Researcher: A lysine near the end of a helix stands out on this target, a stress-response A/B barrel domain-containing protein from Fusarium. Its sequence is: MANRIHRITMFKMPSKDDQAVLLEQYNKLSANQQKDGKPYILSMVVGAADEDARSQGYHFVSKTEFASMEDMKYYDDECKAHNDLKTAVKTLGVQGVLTIYFKPQAIGGVDNA

The starting antibody Fv is: VH: EVQLVQSGAEVKKPGESLKISCKGSGYTSTRYLIHWVRQAPGQRLEWMGSINSSDNKPAYNQKFKDRFVFSLDTSVSTAYLQISSLKAEDTAVYYCARHTVTGMEYWGQGTTVTVSS VL: DIQMTQSPSSVSASVGDRVTITCSASQGIYGELNWYQQKPGKAPKLLIYHAKYLQSGVPSRFSGSGSGTDFTLTISSLQPEDFATYYCQYDNLFYSTFGGGTKLEIK

A model of the two together, with the target as the first chain:
């Protein structure tokens, strides 16, 4: 948990059918992701956004965690499973994508010990 | 067995309009992305834009946003490129291409357009 | 917009030679780069996708490498049928850009 790189990618994707396809692509990513033959994405949580006026048109979100900036760079540049997802998304009605990443500066919540 | 077949060559005068068709066959998916790519004689490939079957919404290269219109008739798996107010500089071969999970894998044969004064 | 600079613009080589062609992006492109071969009078053919993966049916003498902004197409042993123009392509979700092309002439 500590020292991980946290990453959020959000999609403007109004079609529910396209959101379902994107979810399937993230399931394939989860199953196939590997670096040197081993899984390397430490956490991946993906879902359609619930309706809320504050969402500003974002309909879908993924949150991933990596052990290092090196692993996140591998995810961006080299990971075949992620590249397959990026290409498959091109046939979906995407109107925008936001990606941010960060290291935790504060950690909390009742479940964190 | 995926094929893209484009309409035939066009010879036009400046100021006229034309519409190129790109009919696909062999598709197993209703989701596809069609690109339009231009190549003037002796010149590089030039991406013009694309149209997505999922929302029928075109995306244009900024250079081509004014006189070029993409459309799609999904009932017959056919993409169209309409060019209005033709100029001599529009003389080129126009390709359609279908993007797959790898890239622009399937290409039409090209449509040669000649615009002469 | 991202600019794709391809070099050399042309090259002459003999059958059996190793040929390299480079493609540089004006900023990082996250491996979203493809390579195409185009023979005179024909549509382009996809060779390499995601910088380094060989498209089905493409001979193994073709390979791609690079990351960040700098990418290379290599033909390890040139064959007579490799006479063509080669293009790199930035293949982004929202737009695309081709390089200027490299004309490969076989002596």
């Amino acid at each position: 948990m500590a020292n991980r790189i946290h990453r959020i990618t959000m999609f403007k994707m109004p079609s529910k059918d396209d959101q379902a396809v994107l979810l399937e692509q993230y399931n394939k990513l989860s199953a196939n992701q590997q670096k040197d033959g081993k899984p390397y994405i430490l956490s991946m949580v993906v879902g359609a956004a619930d309706e809320d006026a504050r969402s500003q048109g974002y309909h879908f979100v993924s949150k991933t965690e990596f052990a290092s900036m090196e692993d996140m760079k591998y995810y961006d540049d080299e990971c075949k499973a992620h590249n397959d997802l990026k290409t498959a998304v091109k046939t979906l009605g995407v109107q925008g994508v936001l990606t941010i990443y960060f290291k935790p500066q504060a950690i909390g919540g009742v479940d964190n010990a | 067995e995926v094929q893209l077949v484009q309409s035939g060559a066009e010879v036009k005068k400046p100021g006229e309009s034309l519409k190129i068709s790109c009919k696909g066959s062999g598709y197993t998916s209703t989701r596809y992305l069609i690109h339009w790519v231009r190549q003037a004689p002796g010149q590089r490939l030039e991406w013009m834009g694309s149209i997505n079957s999922s929302d029928n919404k075109p995306a244009y290269n900024q250079k081509f946003k004014d006189r070029f219109v993409f459309s799609l008739d999904t009932s017959v798996s056919t993409a169209y490129l309409q060019i209005s107010s033709l100029k001599a500089e529009d003389t080129a071969v126009y390709y359609c291409a279908r993007h797959t999970v790898t890239g622009m894998e399937y290409w039409g044969q090209g449509t040669t357009v000649t615009v002469s004064s | 917009d991202i600019q794709m600079t391809q070099s050399p613009s042309s090259v002459s080589a003999s059958v059996g030679d190793r040929v390299t062609i480079t493609c540089s992006a004006s900023q990082g492109i996250y491996g979203e780069l493809n390579w195409y071969q185009q023979k005179p009078g024909k549509a382009p053919k996809l060779l390499i996708y995601h910088a380094k993966y060989l498209q089905s049916g493409v001979p193994s003498r073709f390979s791609g490498s690079g990351s960040g902004t700098d990418f290379t197409l290599t033909i390890s042993s040139l064959q007579p049928e490799d006479f063509a123009t080669y293009y790199c392509q930035y293949d982004n979700l929202f737009y695309s850009t081709f390089g200027g092309g490299t004309k490969l002439e076989i002596k």

Where does that lysine sit?

Modeller: It is K90, which the starting design surrounds with VH L33, VH H99, VL L93 and a salt bridge from VL D91. Numbering is sequential along each chain, and residues without VH or VL belong to the target. Every structure and binding verdict here is a prediction from modelling, not a measurement.

Researcher: Does VH T100E, in CDR-H3, weaken binding?

Modeller: No, it is predicted to strengthen it, and this mutant becomes the current lead. The threonine grazes T87 and the glutamate only grazes T91. VH H99 gains a hydrogen bond to the T87 backbone, but VL E32 loses its salt bridge with K86, so the contacts offer no clear explanation.

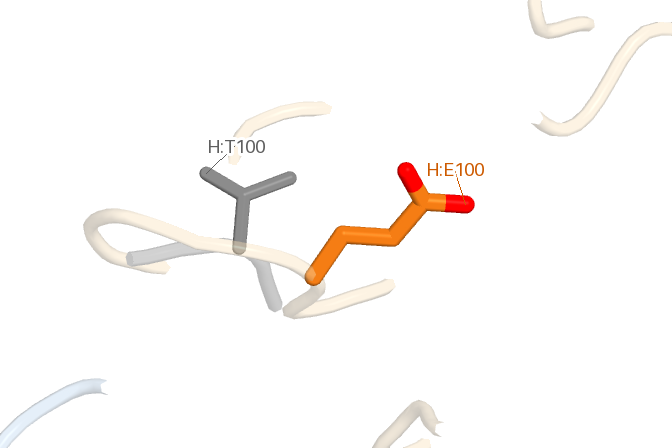
VH T100E, with old side chain gray and new orange; target residues, blue in these close-ups, are too distant to appear. Dashes in these pictures mark polar contacts in a single prediction; the text follows the consensus of the predictions, so the two can differ.

Researcher: Would VH N52E with VL F94V compromise the hold on the target?

Modeller: Yes, severely, by prediction. In CDR-H2, VH N52 hydrogen-bonds to the backbone of K90 and L92, while VL F94 in CDR-L3 covers V94 through V97. The mutant cannot be placed reliably, and either edit could be responsible.

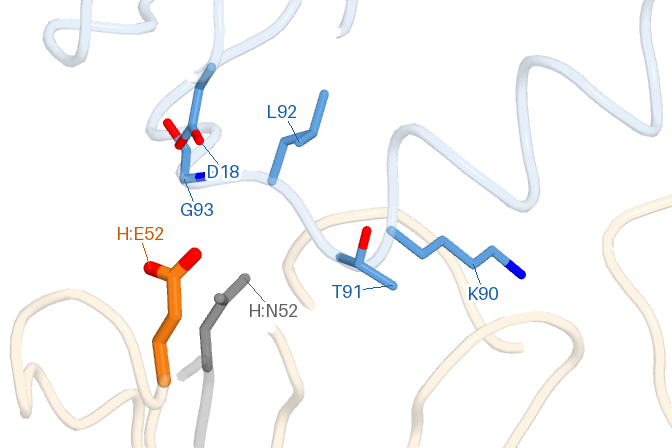
VH N52E with D18, K90, T91, L92 and G93.

Researcher: Does VH R31G outperform the current lead?

Modeller: No, it is predicted to underperform. This CDR-H1 arginine forms a salt bridge with D18 and rests against V21. Glycine, with no side chain, merely brushes T91, and the bond from VH S54 to D18 also goes.

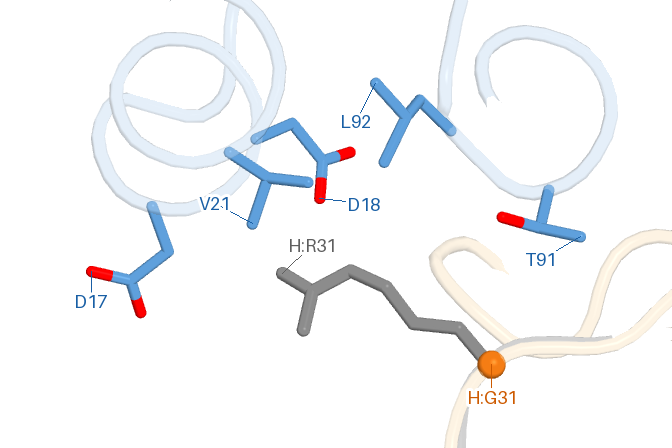
VH R31G with D17, D18, V21, T91 and L92.

Researcher: How would you classify binding after VH T102V with VL L93P?

Modeller: Decreased, in the prediction. The CDR-H3 valine sits closer against T87 than threonine does, but the CDR-L3 proline keeps only K90, giving up the leucine's contact with V89 and V94. Lost hydrophobic cover is a plausible cause, though neither edit is isolated.

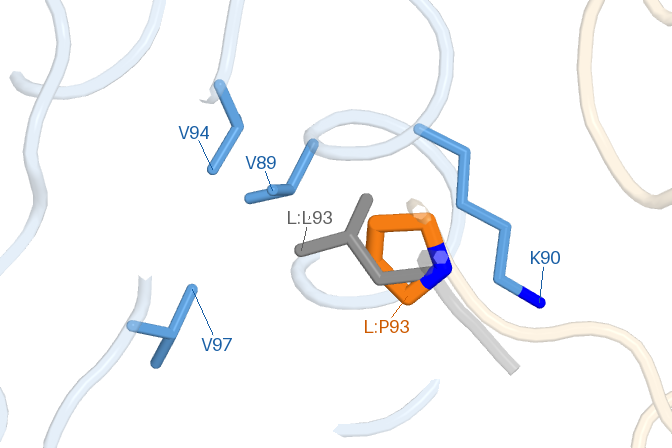
VL L93P with V89, K90, V94 and V97.

Researcher: After VH R31T, does binding go down?

Modeller: Yes, predicted binding drops. Like glycine, threonine only skims T91 and leaves D18 and V21 behind. Together these mutants suggest the position needs arginine's reach and positive charge.

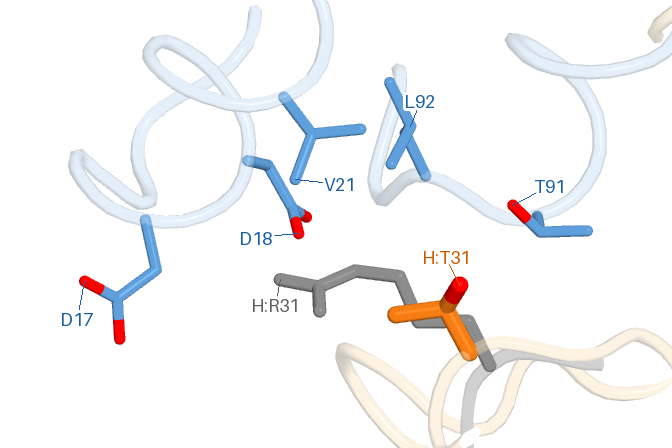
VH R31T with D17, D18, V21, T91 and L92.

Researcher: Is VL Y30K with VL Y53Q likely to be harmful?

Modeller: No, it is expected to be neutral. The CDR-L1 lysine stays against D76 but loses the backbone bond to K86. The CDR-L2 glutamine stays against K80 but drops the tyrosine's bonds to the E78 and K80 backbone. VL E32 regains its K86 salt bridge, perhaps compensating.

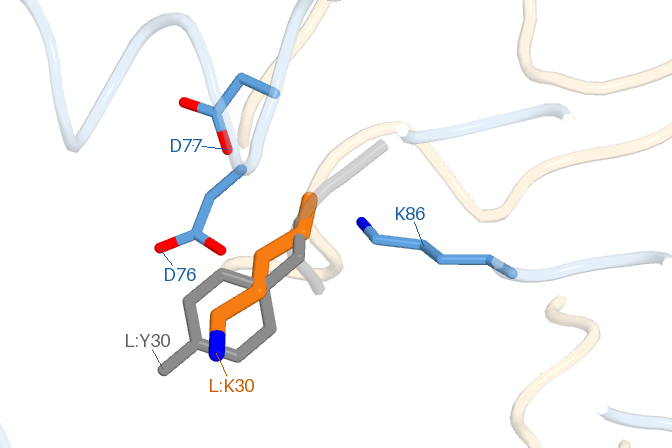
VL Y30K with D76, D77 and K86.

Researcher: Does VL Y30L with VL Y49L weaken binding?

Modeller: No, predicted binding looks unaffected. Leucine at VL 30 preserves the D76 contact and the backbone bond to K86, so the ring seems dispensable. Framework position VL 49 stays peripheral, brushing T87 instead of K80.

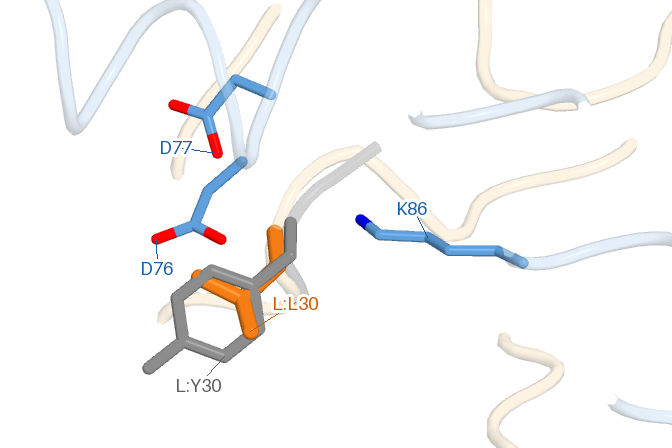
VL Y30L with D76, D77 and K86.

Researcher: Would VH E100R, VL Y49L and VL K52L together loosen the hold?

Modeller: Yes, the modelled hold is much weaker. Leucine at VL 52, in CDR-L2, touches E78 but cannot replace lysine's salt bridge, and VL 49 drifts out of contact. The arginine only grazes T87 and T91, yet reverses a charge facing a lysine-bearing helix. VH N52, VH S54 and VH H99 also lose hydrogen bonds. Either charge change could matter.

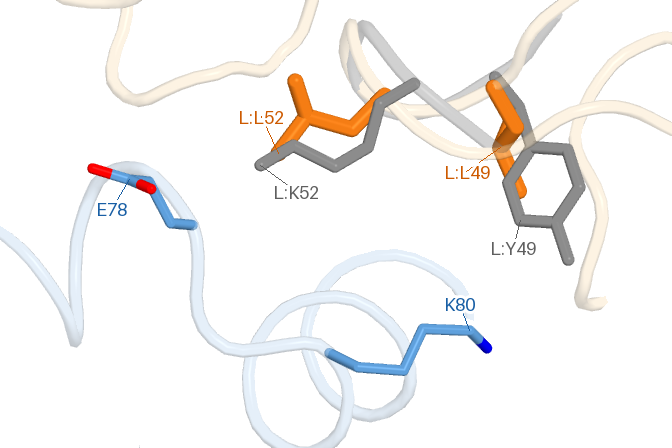
VL K52L and VL Y49L with E78 and K80.

Researcher: Does VH Y32S with VH T102G beat the current lead?

Modeller: No, they are predicted to perform alike. The CDR-H1 tyrosine has only a slight contact with T91, which serine loses, while glycine skims T87 as threonine does. Both side chains appear to contribute little.

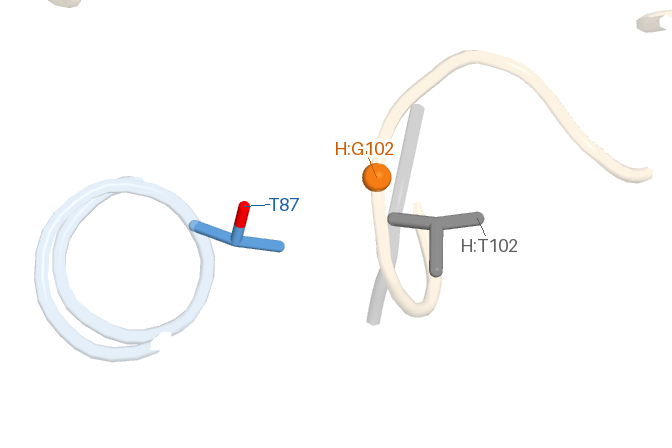
VH T102G with T87.

Researcher: Is binding increased, decreased or unchanged by VH R31T, VL Y30F and VL E32D?

Modeller: Sharply decreased, as computed. The threonine bonds to T91 but gives up D18 and V21. The phenylalanine keeps D76 without the backbone bond to K86, while the CDR-L1 aspartate forms a salt bridge with K86. VH R31T is costly alone, but the contacts do not clearly explain the larger drop.

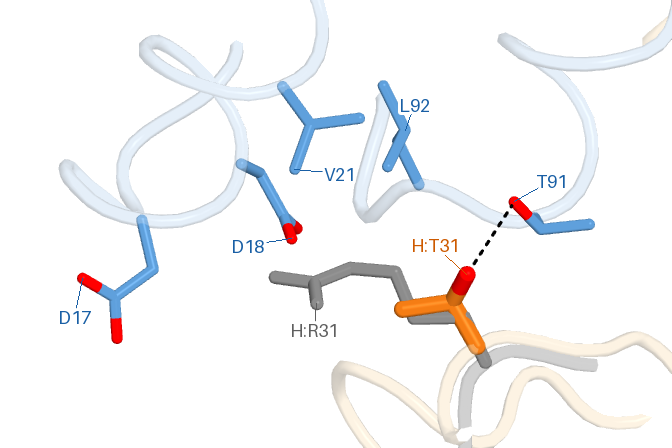
VH R31T with D17, D18, V21, T91 and L92.

Researcher: Does binding fall with VH N52D?

Modeller: Yes, predicted binding falls steeply, and no reliable bound arrangement emerges. Asparagine's amide can donate hydrogen bonds to the backbone carbonyls of K90 and L92. Aspartate is similar in size but cannot donate, and would face those oxygens with a negative charge. That may also explain the earlier glutamate mutant.

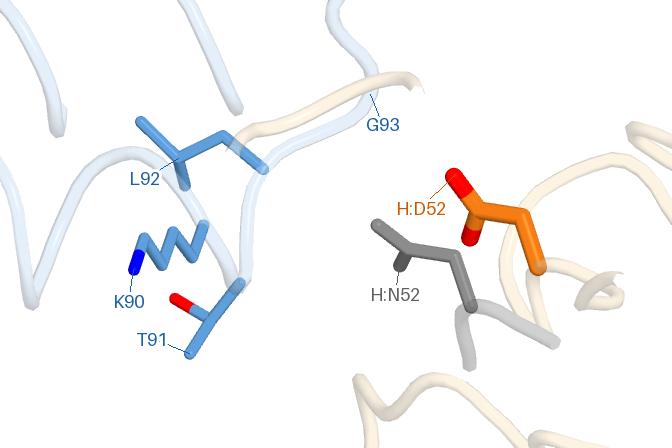
VH N52D with K90, T91, L92 and G93.

Researcher: Is VL L93I likely to hurt?

Modeller: No, it is predicted to be neutral. Isoleucine covers V89, K90 and V94 just as leucine does, suggesting that hydrophobic bulk matters more here than branching.

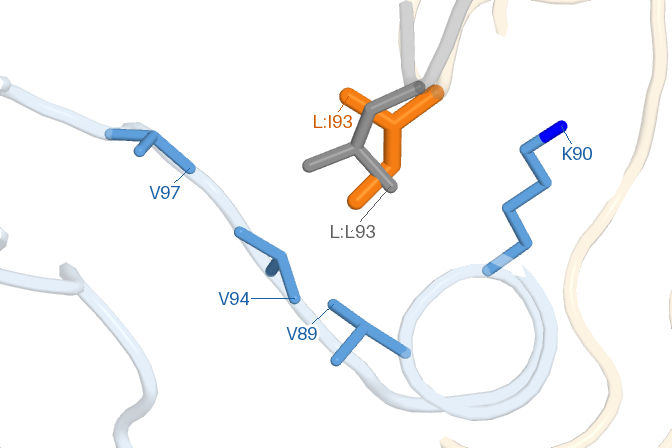
VL L93I with V89, K90, V94 and V97.

Researcher: Do VH N52P, VH S54V and VL D91S together weaken binding?

Modeller: Yes, they are predicted to. Proline loses the backbone bonds to K90 and L92, and the neighboring valine trades serine's D18 bond for contact with L92. Serine at VL 91 keeps its backbone bond to K90 but not the salt bridge, which VL E32 takes up. Each edit removes a polar interaction, so the blame cannot be assigned.

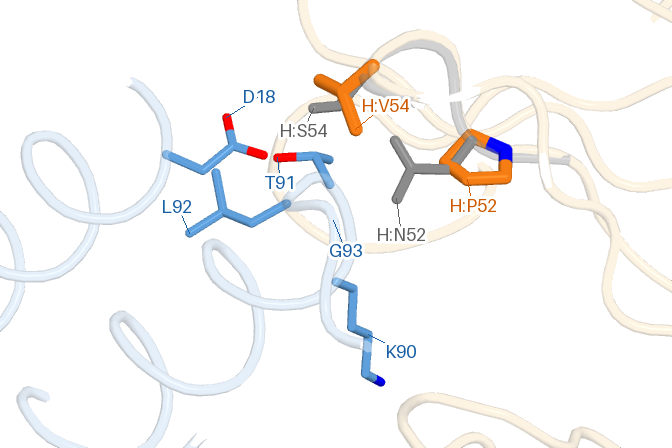
VH S54V and VH N52P with D18, K90, T91, L92 and G93.

Researcher: Would VH D55S, VL H50Q and VL N92G compromise the hold?

Modeller: Unlikely; the predicted hold tightens, and this becomes the current lead. In CDR-L2, histidine bonds to the N83 backbone and lies against K86 and T87, whereas glutamine only brushes N83 and T87. VH 55 and VL 92 remain in light contact with G93 and K90, respectively. VL E32 gains a salt bridge with K90, but the contacts do not clearly account for the improvement.

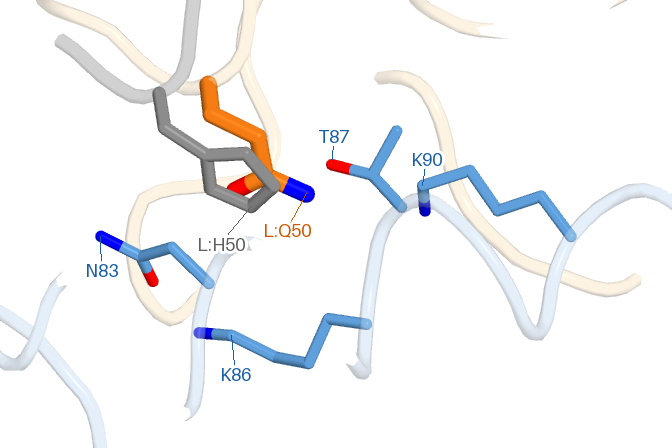
VL H50Q with N83, K86, T87 and K90.

Researcher: Does VH G103A with VL Q50Y outperform that lead?

Modeller: Yes, it is predicted to, and it takes over as the current lead. Where glutamine hardly reaches, tyrosine lies along K80, N83, D84 and T87, hydrogen-bonding to the N83 and D84 backbone and the D84 and T87 side chains. A broad ring with a hydroxyl suits this polar helix face. VH 103 makes no lasting contact either way, so tyrosine is the likelier cause, though an indirect contribution from alanine remains possible.

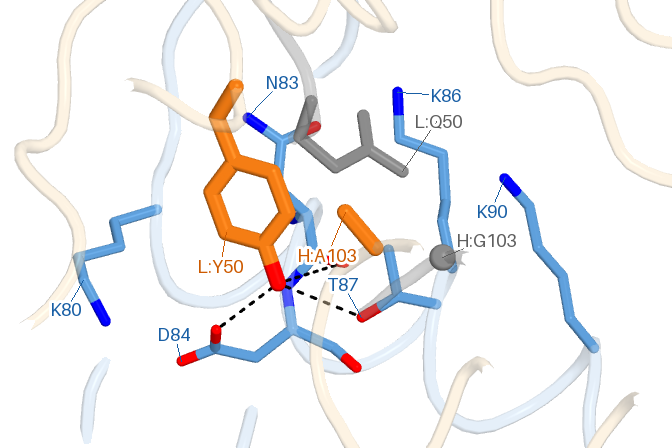
VL Q50Y and VH G103A with K80, N83, D84, K86, T87 and K90.

Researcher: How would you classify VH S54D, VH E100H and VL Y30E together?

Modeller: Predicted binding is greatly decreased. The aspartate replaces a hydrogen bond to D18 with a like charge beside it. The glutamate gains a salt bridge with K86 but crowds the acidic D76, while the histidine only grazes T87. VH N52 also loses its K90 and L92 bonds, shifting to T91. Repulsion is a reasonable inference, though no edit is isolated.

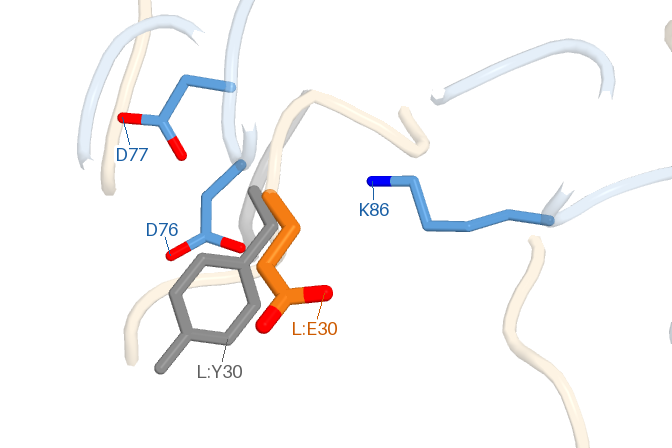
VL Y30E with D76, D77 and K86.

Researcher: Which design comes out best overall?

Modeller: The one carrying VH D55S, VH T100E, VH G103A, VL N92G and VL H50Y, reached through glutamine. It is predicted to bind far better than the start, with a confidently modelled interface.

Its sequence is: VH: EVQLVQSGAEVKKPGESLKISCKGSGYTSTRYLIHWVRQAPGQRLEWMGSINSSSNKPAYNQKFKDRFVFSLDTSVSTAYLQISSLKAEDTAVYYCARHEVTAMEYWGQGTTVTVSS VL: DIQMTQSPSSVSASVGDRVTITCSASQGIYGELNWYQQKPGKAPKLLIYYAKYLQSGVPSRFSGSGSGTDFTLTISSLQPEDFATYYCQYDGLFYSTFGGGTKLEIK

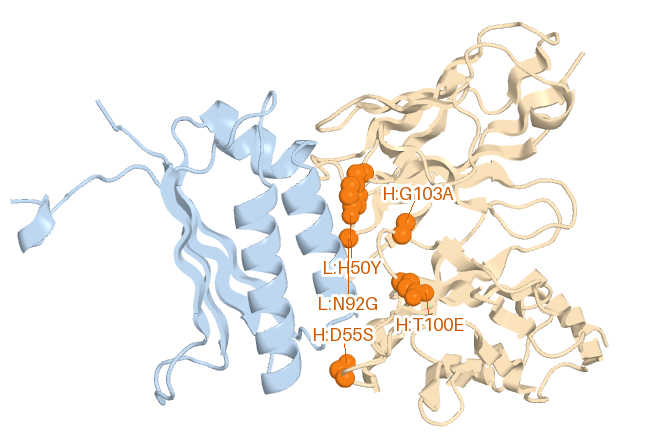
The final complex, with target pale blue, binder pale orange and side chains that differ from the start as orange spheres.

Researcher: What does this target want from a binder?

Modeller: The predictions most clearly favor asparagine at VH 52 for the K90 and L92 backbone, and arginine at VH 31 for D18. With less direct evidence, they favor tyrosine at VL 50 along the helix, serine at VH 54 by D18, lysine at VL 52 for E78, and aspartate at VL 91 for K90. Leucine or isoleucine at VL 93 and phenylalanine at VL 94 cover the hydrophobic patch around V94. Glutamate at VH 100 helps for unclear reasons.

They disfavor an acid at VH 52 or a short residue at VH 31 and, more tentatively, acids beside D18 or D76 and reduced cover of V89 and V94.